# Designing a minibinder for a Burkholderiales copper-binding protein

The target is a copper-binding protein from Burkholderiales.

Target sequence: MSIIKFLALSIFTAAAFHTAIAADHSMSATASASANSTNSDMTDGEVKKIDKSANKITLKHGDIKNLDMPGMTMVFRLKDPAVLDTFKVGDKVKFKAEKADGAIFATEIQVAK

Starting binder: PPSPEEVTAWDILELLEAYRREGLRGMYEEMRDVVEEGDERSARLAYLWFRREYLRWRRRRAQ

Structure prediction before any mutation:
């Protein structure tokens, strides 16, 4: 019974701010998505956090069609750690995602602007 | 299947425990990471996505 997880409390606290972010989210969807369609299977994202020691990058991304995943903020792993040196928090990126052994990897990630 | 608004902390904890019990380390770590690093909406959406993946995985084992 004491396994009521503290993660749950954090989740509910974040839910209280849910409504205000939704309105801003639709504006940031950027109608200029057509300008970044040069790589047909790539997903648009924004770098929220970089963890070079764990080879992970946190991206706020649009829909990922090959995974049937809606837009969200999620942590992606990279196969080549050197790639993280090219990004900064706040960068807009394009990337491909694949699933391997339950983990999700960002491949072919590059700065979009 | 529940809507994102119906996802509870209990649901997420139960999925995490299922992953740990089955030895599904990758899924466990991804779900935990999104709870820690994402916002509440992202945690709920990730739960639904990973729950679907877990059920697919279990269905394959049951065959």
């Amino acid at each position: 019974m004491s396994i009521i997880k503290f993660l749950a409390l954090s989740i509910f606290t974040a839910a209280a701010f849910h409504t205000a972010i939704a309105a801003d989210h639709s504006m940031s969807a950027t109608a200029s998505a057509s300008a970044n369609s040069t790589n047909s299977d790539m997903t648009d994202g924004e770098v929220k956090k970089i963890d070079k020691s764990a080879n992970k990058i946190t991206l706020k991304h649009g829909d990922i069609k090959n995974l049937d995943m809606p837009g969200m903020t999620m942590v992606f792993r990279l196969k080549d750690p050197a790639v993280l040196d090219t990004f900064k928090v706040g960068d807009k990126v394009k990337f491909k995602a694949e699933k391997a052994d339950g983990a999700i990897f960002a491949t072919e990630i590059q700065v979009a602007k | 299947p529940p809507s994102p608004e119906e996802v509870t902390a209990w649901d997420i904890l139960e999925l995490l425990e299922a992953y740990r019990r089955e030895g599904l380390r990758g899924m466990y770590e991804e779900m935990r990471d999104v709870v820690e690093e994402g916002d509440e909406r992202s945690a709920r959406l990730a739960y639904l996505w990973f729950r679907r993946e877990y059920l697919r995985w279990r269905r394959r084992r049951a065959q």

All structures and effects on binding here are computed estimates, not measurements.

## Leu13Trp and Glu29Asp

Against the starting design, this candidate ranks lower for predicted binding. Binder position 13 makes no lasting contact either way. In helix 2, Glu29 forms a salt bridge with target Arg77 that the shorter aspartate loses, a plausible cost.

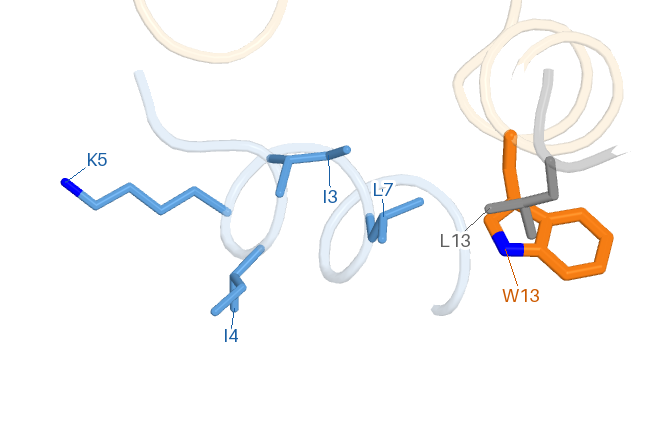
Leu13Trp near target Ile3, Ile4, Lys5 and Leu7, with the old side chain gray, the new orange and target residues blue. Dashes in these pictures mark polar contacts in a single prediction; the discussion ignores those that don't recur across predictions.

## Ala9Glu and Ala43Met

The modeled complex suggests that these substitutions greatly loosen binding. The binder docks differently, but neither position holds the target before or after, so contacts do not explain the loss.

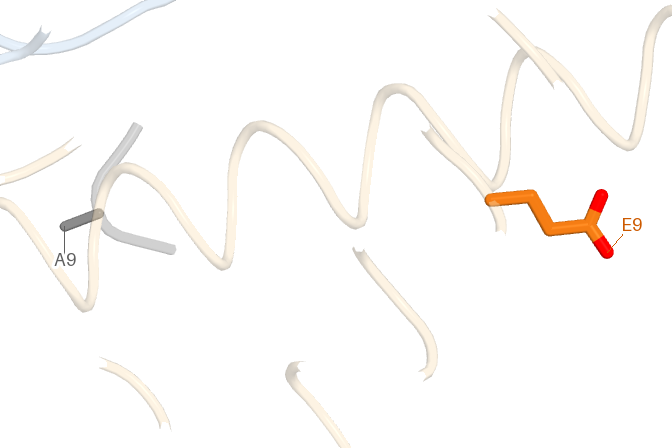
Ala9Glu, with no target residue close enough to draw.

## Glu30Asp and Gly38Ala

This pair is likely an improvement, and becomes the best design so far. Glu30 touches target Ala103 and Ile104 and pairs with Arg77; Asp30 instead bridges to both Arg77 and Lys56. In the binder's loop, Ala38 packs against target Thr73, which glycine only grazes, and its backbone hydrogen-bonds to Lys5. Either substitution could be responsible.

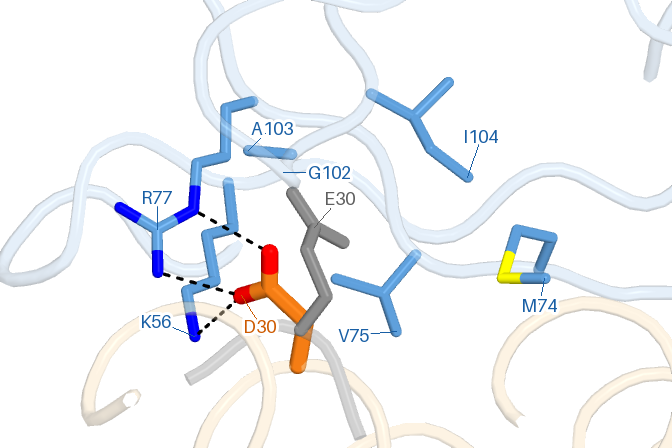
Glu30Asp among target Lys56, Arg77, Ala103 and Ile104.

## Ile12Met and Glu37Pro

The binder bearing these substitutions is predicted to engage the target less tightly than the best design so far. Met12 loses isoleucine's packing against target Ile4. Pro37, uncharged and apt to disturb helix 2, gives up the salt bridge to target Lys49.

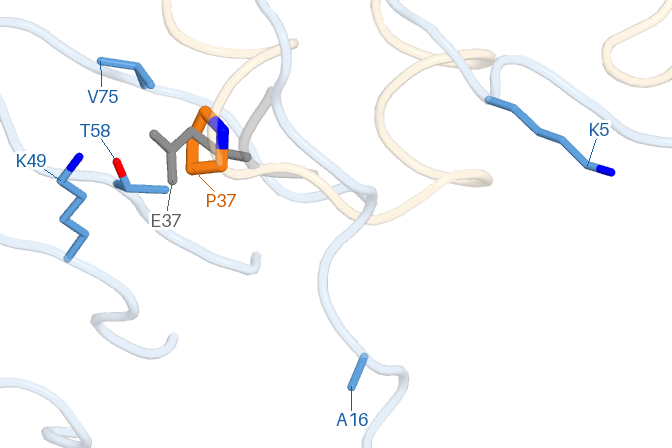
Glu37Pro near target Lys49, Thr58 and Val75.

## Arg32Gln and Glu53Arg

Here the prediction is weaker binding. Gln32 only brushes target Phe12, while Arg53 in helix 3 replaces a salt bridge to target Lys99 with neighboring positive charges. Repulsion is a reasonable suspect.

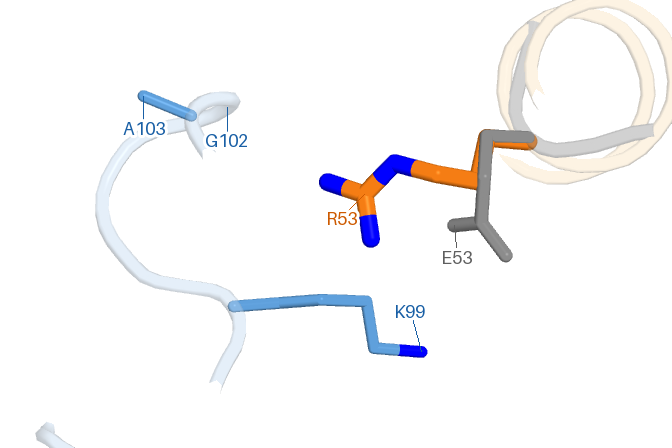
Glu53Arg beside target Lys99.

## Glu37Ile and Ala38Gly

Applied together, these substitutions yield a far looser binder in the model. Ile37 cannot pair with target Lys49, and Gly38 loses alanine's contacts with Thr73 and Lys5. The binder adopts another pose, perhaps because adjacent anchors disappear together.

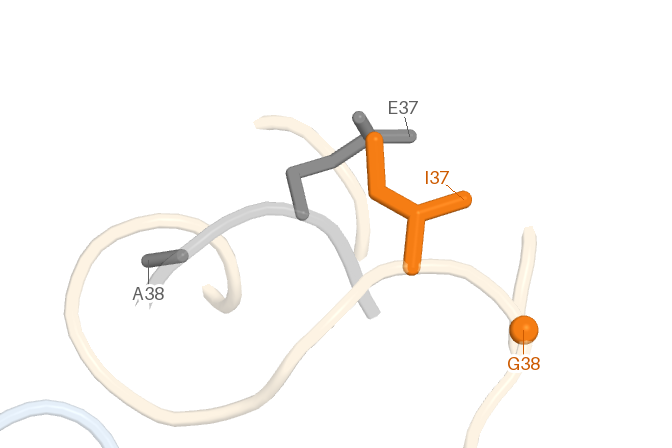
Glu37Ile and Ala38Gly, with no target residue within drawing distance.

## Trp10Glu and Asp30Gln

Benchmarked against the best design so far, this candidate ranks about equally for predicted binding and is set aside. Binder position 10 stays off the interface. Gln30 trades aspartate's salt bridges for packing on target Met74 and Ile104 and hydrogen bonds to the Val75 and Ile104 backbone, which may compensate.

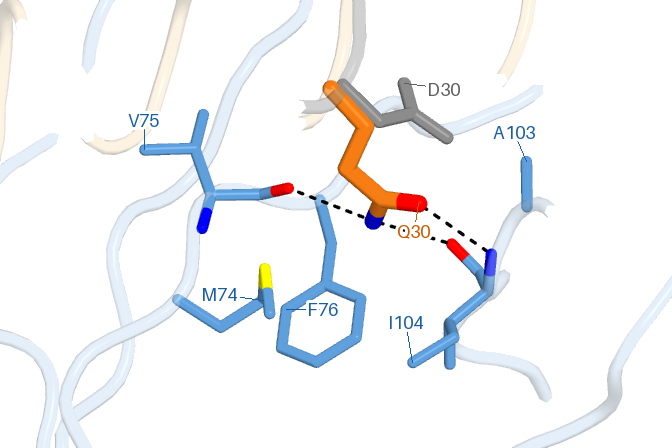
Asp30Gln near target Met74, Val75 and Ile104.

## Arg32Leu and Glu40Asp

The modeled complex suggests essentially unchanged binding, so neither substitution is kept. Leu32 grazes target Ala8, and Asp40 turns glutamate's glancing contact with target Ser2 into a hydrogen bond. These contacts with the target's N-terminal stretch seem to add little.

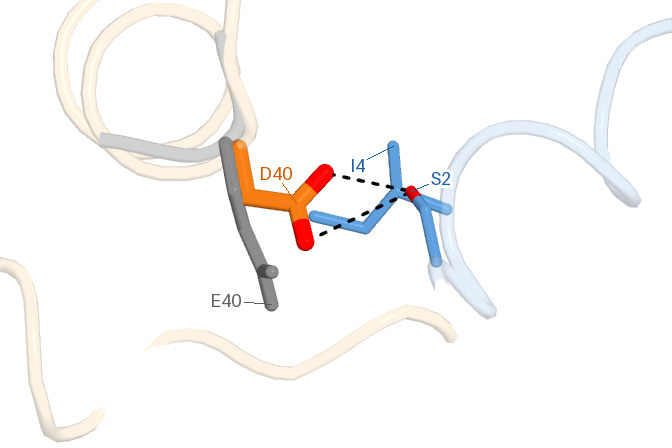
Glu40Asp beside target Ser2 and Ile4.

## Glu37Asp and Glu53Ser

This pair is likely a wash and is not adopted. Asp37 preserves the salt bridge to target Lys49, while Ser53 replaces the bridge to target Lys99 with a hydrogen bond. Both lysines retain a compatible partner, which may explain the tolerance.

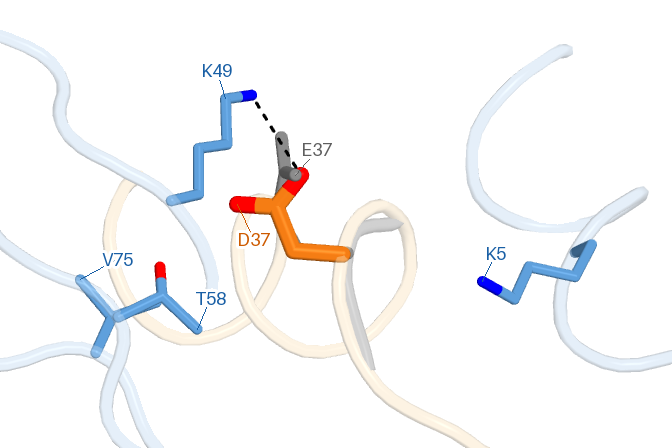
Glu37Asp near target Lys49 and Thr58.

## Val35Glu and Asp39Tyr

The binder bearing this pair is expected to engage the target much less tightly. Originally, Val35 lightly touches target Lys5 and Ala8, and Asp39 grazes Lys5 and Thr73. The candidate cannot be placed reliably, so the cause remains unclear.

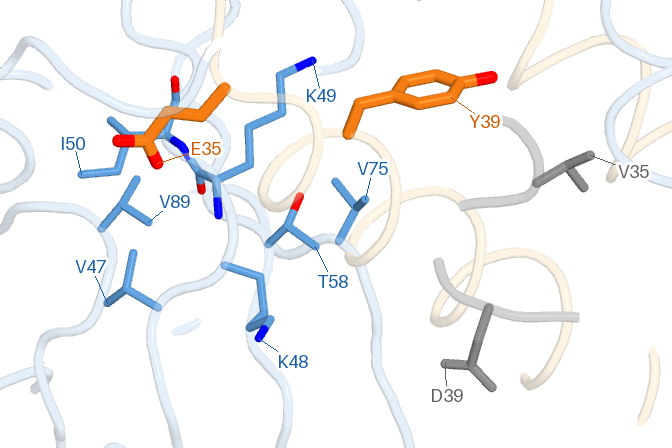
Asp39Tyr and Val35Glu, overlaid on the earlier pose near target Lys48, Lys49 and Thr58.

## Glu36Arg and Asp39Pro

Here the prediction is much stronger binding, and both substitutions are carried forward. Arg36 drops glutamate's faint contacts with target Lys5 and Phe12. Pro39 packs against target Thr73, which aspartate only skims, and may stiffen the binder's loop.

As the pose shifts, binder Met27 gains packing on target Lys99 and a backbone hydrogen bond with Gly102. Binder Asp30 releases Lys56 and hydrogen-bonds to the Ile104 backbone. The benefit may come from this broader reseating, and neither substitution can be credited alone.

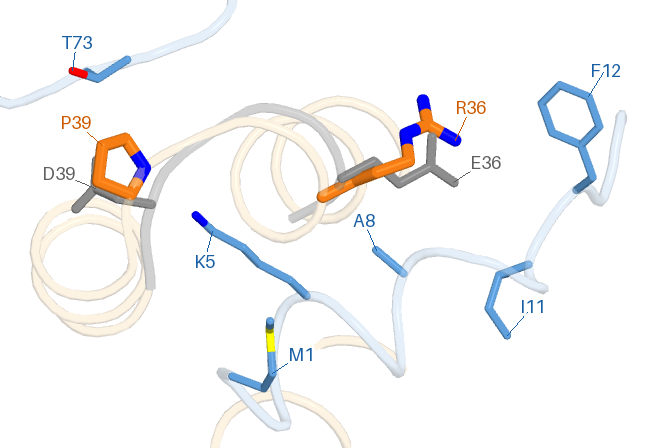
Asp39Pro and Glu36Arg near target Lys5, Phe12 and Thr73.

## Glu5His and Gly26Ala

These substitutions yield a looser binder in the model. Binder position 5 has no lasting contact either way. Ala26 keeps the backbone hydrogen bond to target Arg77 and adds packing on Ala103, but neighboring Met27 loses its new contacts with target Lys99 and Gly102, possibly outweighing that gain.

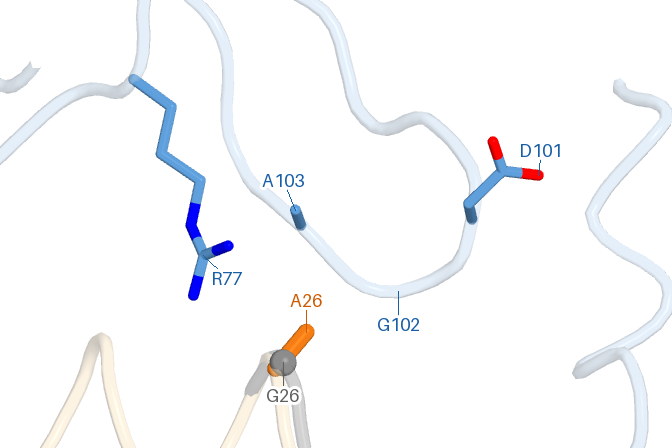
Gly26Ala near target Arg77, Gly102 and Ala103.

## Tyr19Leu and Gly26Ala

This candidate ranks level with the best design so far for predicted binding and is not kept. Binder position 19 stays clear of the target. Ala26 packs on target Ala103 but loses the bond to Arg77, and Met27 again loses those same contacts. Binder Asp30 regains target Lys56, perhaps compensating, so alanine at 26 is not necessarily costly.

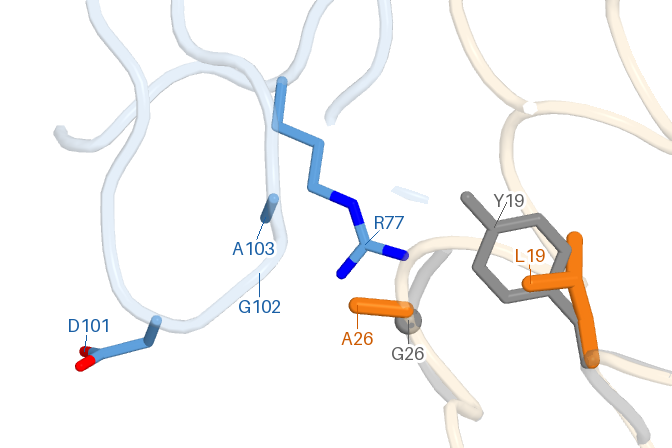
Gly26Ala and Tyr19Leu, with target Arg77, Gly102 and Ala103.

## Asp33Glu and Val35Ala

The modeled complex suggests looser binding. Binder position 35 has no persistent contact either way. Glu33 adds a salt bridge to target Lys49 alongside the one to Lys56, but loses aspartate's packing on Val75. Binder Asp30 and Glu37 also lose hydrogen bonds to target Ile104 and Thr58, so the longer side chain may unsettle its neighbors.

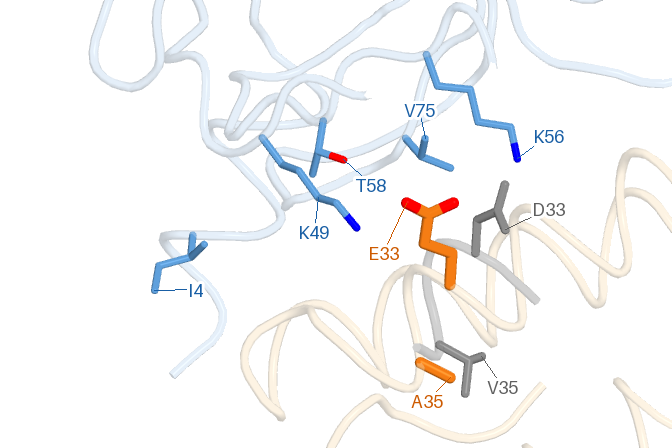
Asp33Glu and Val35Ala near target Lys49, Lys56 and Val75.

## Val35Leu and Arg36Glu

This pair is likely a major setback. Neither original residue holds the target; now Leu35 brushes its N-terminal stretch and Glu36 pairs with its Lys49. However, the pose shifts, separating binder Met27 from target Lys99 and Gly102, and binder Glu29 from Arg77. The new salt bridge may come at the expense of better contacts.

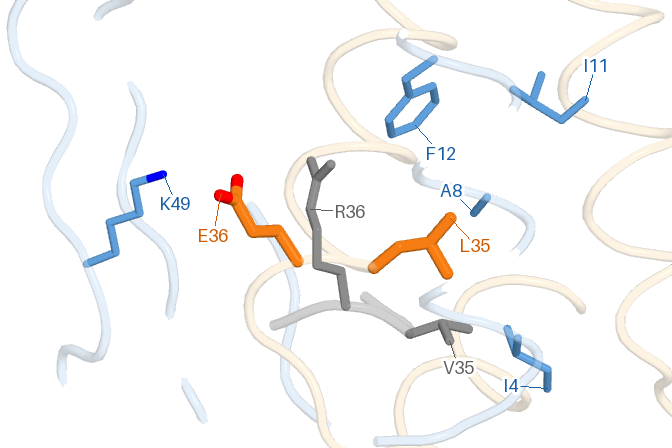
Arg36Glu and Val35Leu near target Ile4, Ala8 and Lys49.

## Val34Ile and Arg52Trp

With these substitutions, the binder is predicted to engage the target far less tightly. Val34 normally packs against target Met74, while Arg52 forms a salt bridge and hydrogen bond with target Asp68. Tryptophan cannot supply that charge and isoleucine adds bulk, but without a trustworthy pose both explanations are tentative.

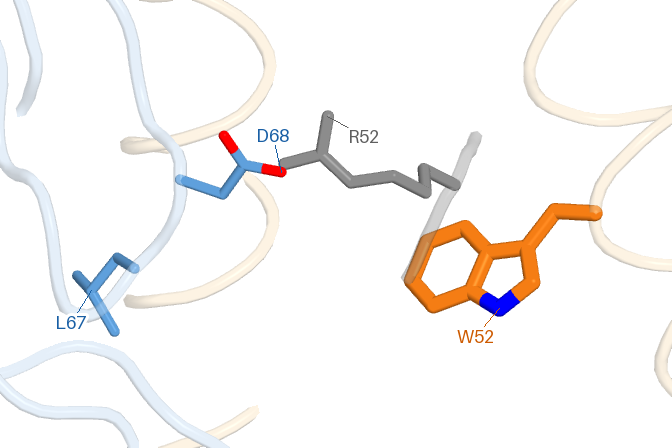
Arg52Trp, overlaid on the earlier pose beside target Leu67 and Asp68.

## Val35Ala and Glu37Asn

Here the prediction is much weaker binding. Binder position 35 again makes no lasting contact. Asn37 hydrogen-bonds to target Lys49, but lacks glutamate's salt bridge, packing and bond to Thr58. Lost charge fits the other results at position 37, although Val35Ala may contribute.

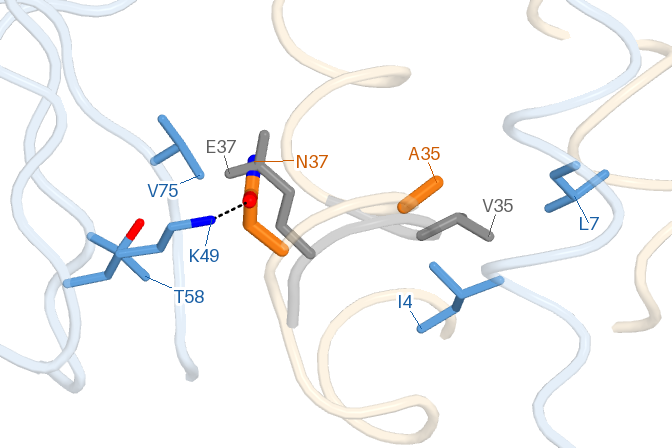
Glu37Asn and Val35Ala near target Lys49 and Thr58.

## What the target wants

The best design overall carries Glu30Asp, Glu36Arg, Gly38Ala and Asp39Pro. It has a confidently modeled interface and is predicted to bind far better than the starting design.

Final binder: PPSPEEVTAWDILELLEAYRREGLRGMYEDMRDVVREAPERSARLAYLWFRREYLRWRRRRAQ

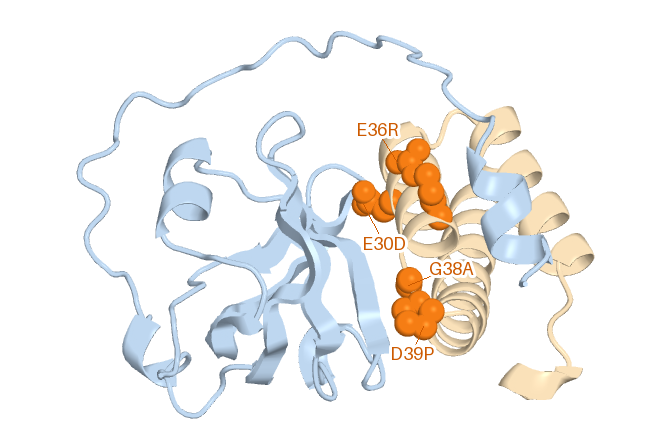
The final complex, with the target pale blue, the binder pale orange and substituted side chains as orange spheres.

The predictions favor an acidic face on binder helix 2: Glu29 and Asp30 meet target Arg77, Asp33 meets Lys56, and Glu37 meets Lys49. Position 37 appears to need its negative charge, whereas position 30 tolerates glutamine. On helix 3, Arg52 complements target Asp68, and position 53 accepts glutamate or serine opposite Lys99.

Nonpolar side chains supply the packing. Binder Met27 lies against target Gly102 and Ile104, Val34 and Phe50 against Met74, Leu45 against Met72, and Trp49 against Met69 and Ile104. Compact Ala38 and Pro39 join Ser42 at target Thr73. Several of these positions are never varied, so their importance is inferred from structure alone.

Since substitutions come in pairs, individual lessons remain provisional. The predictions argue against neutralizing binder position 37, placing positive charge opposite target Lys99, or adding salt bridges at the cost of established packing and hydrogen bonds.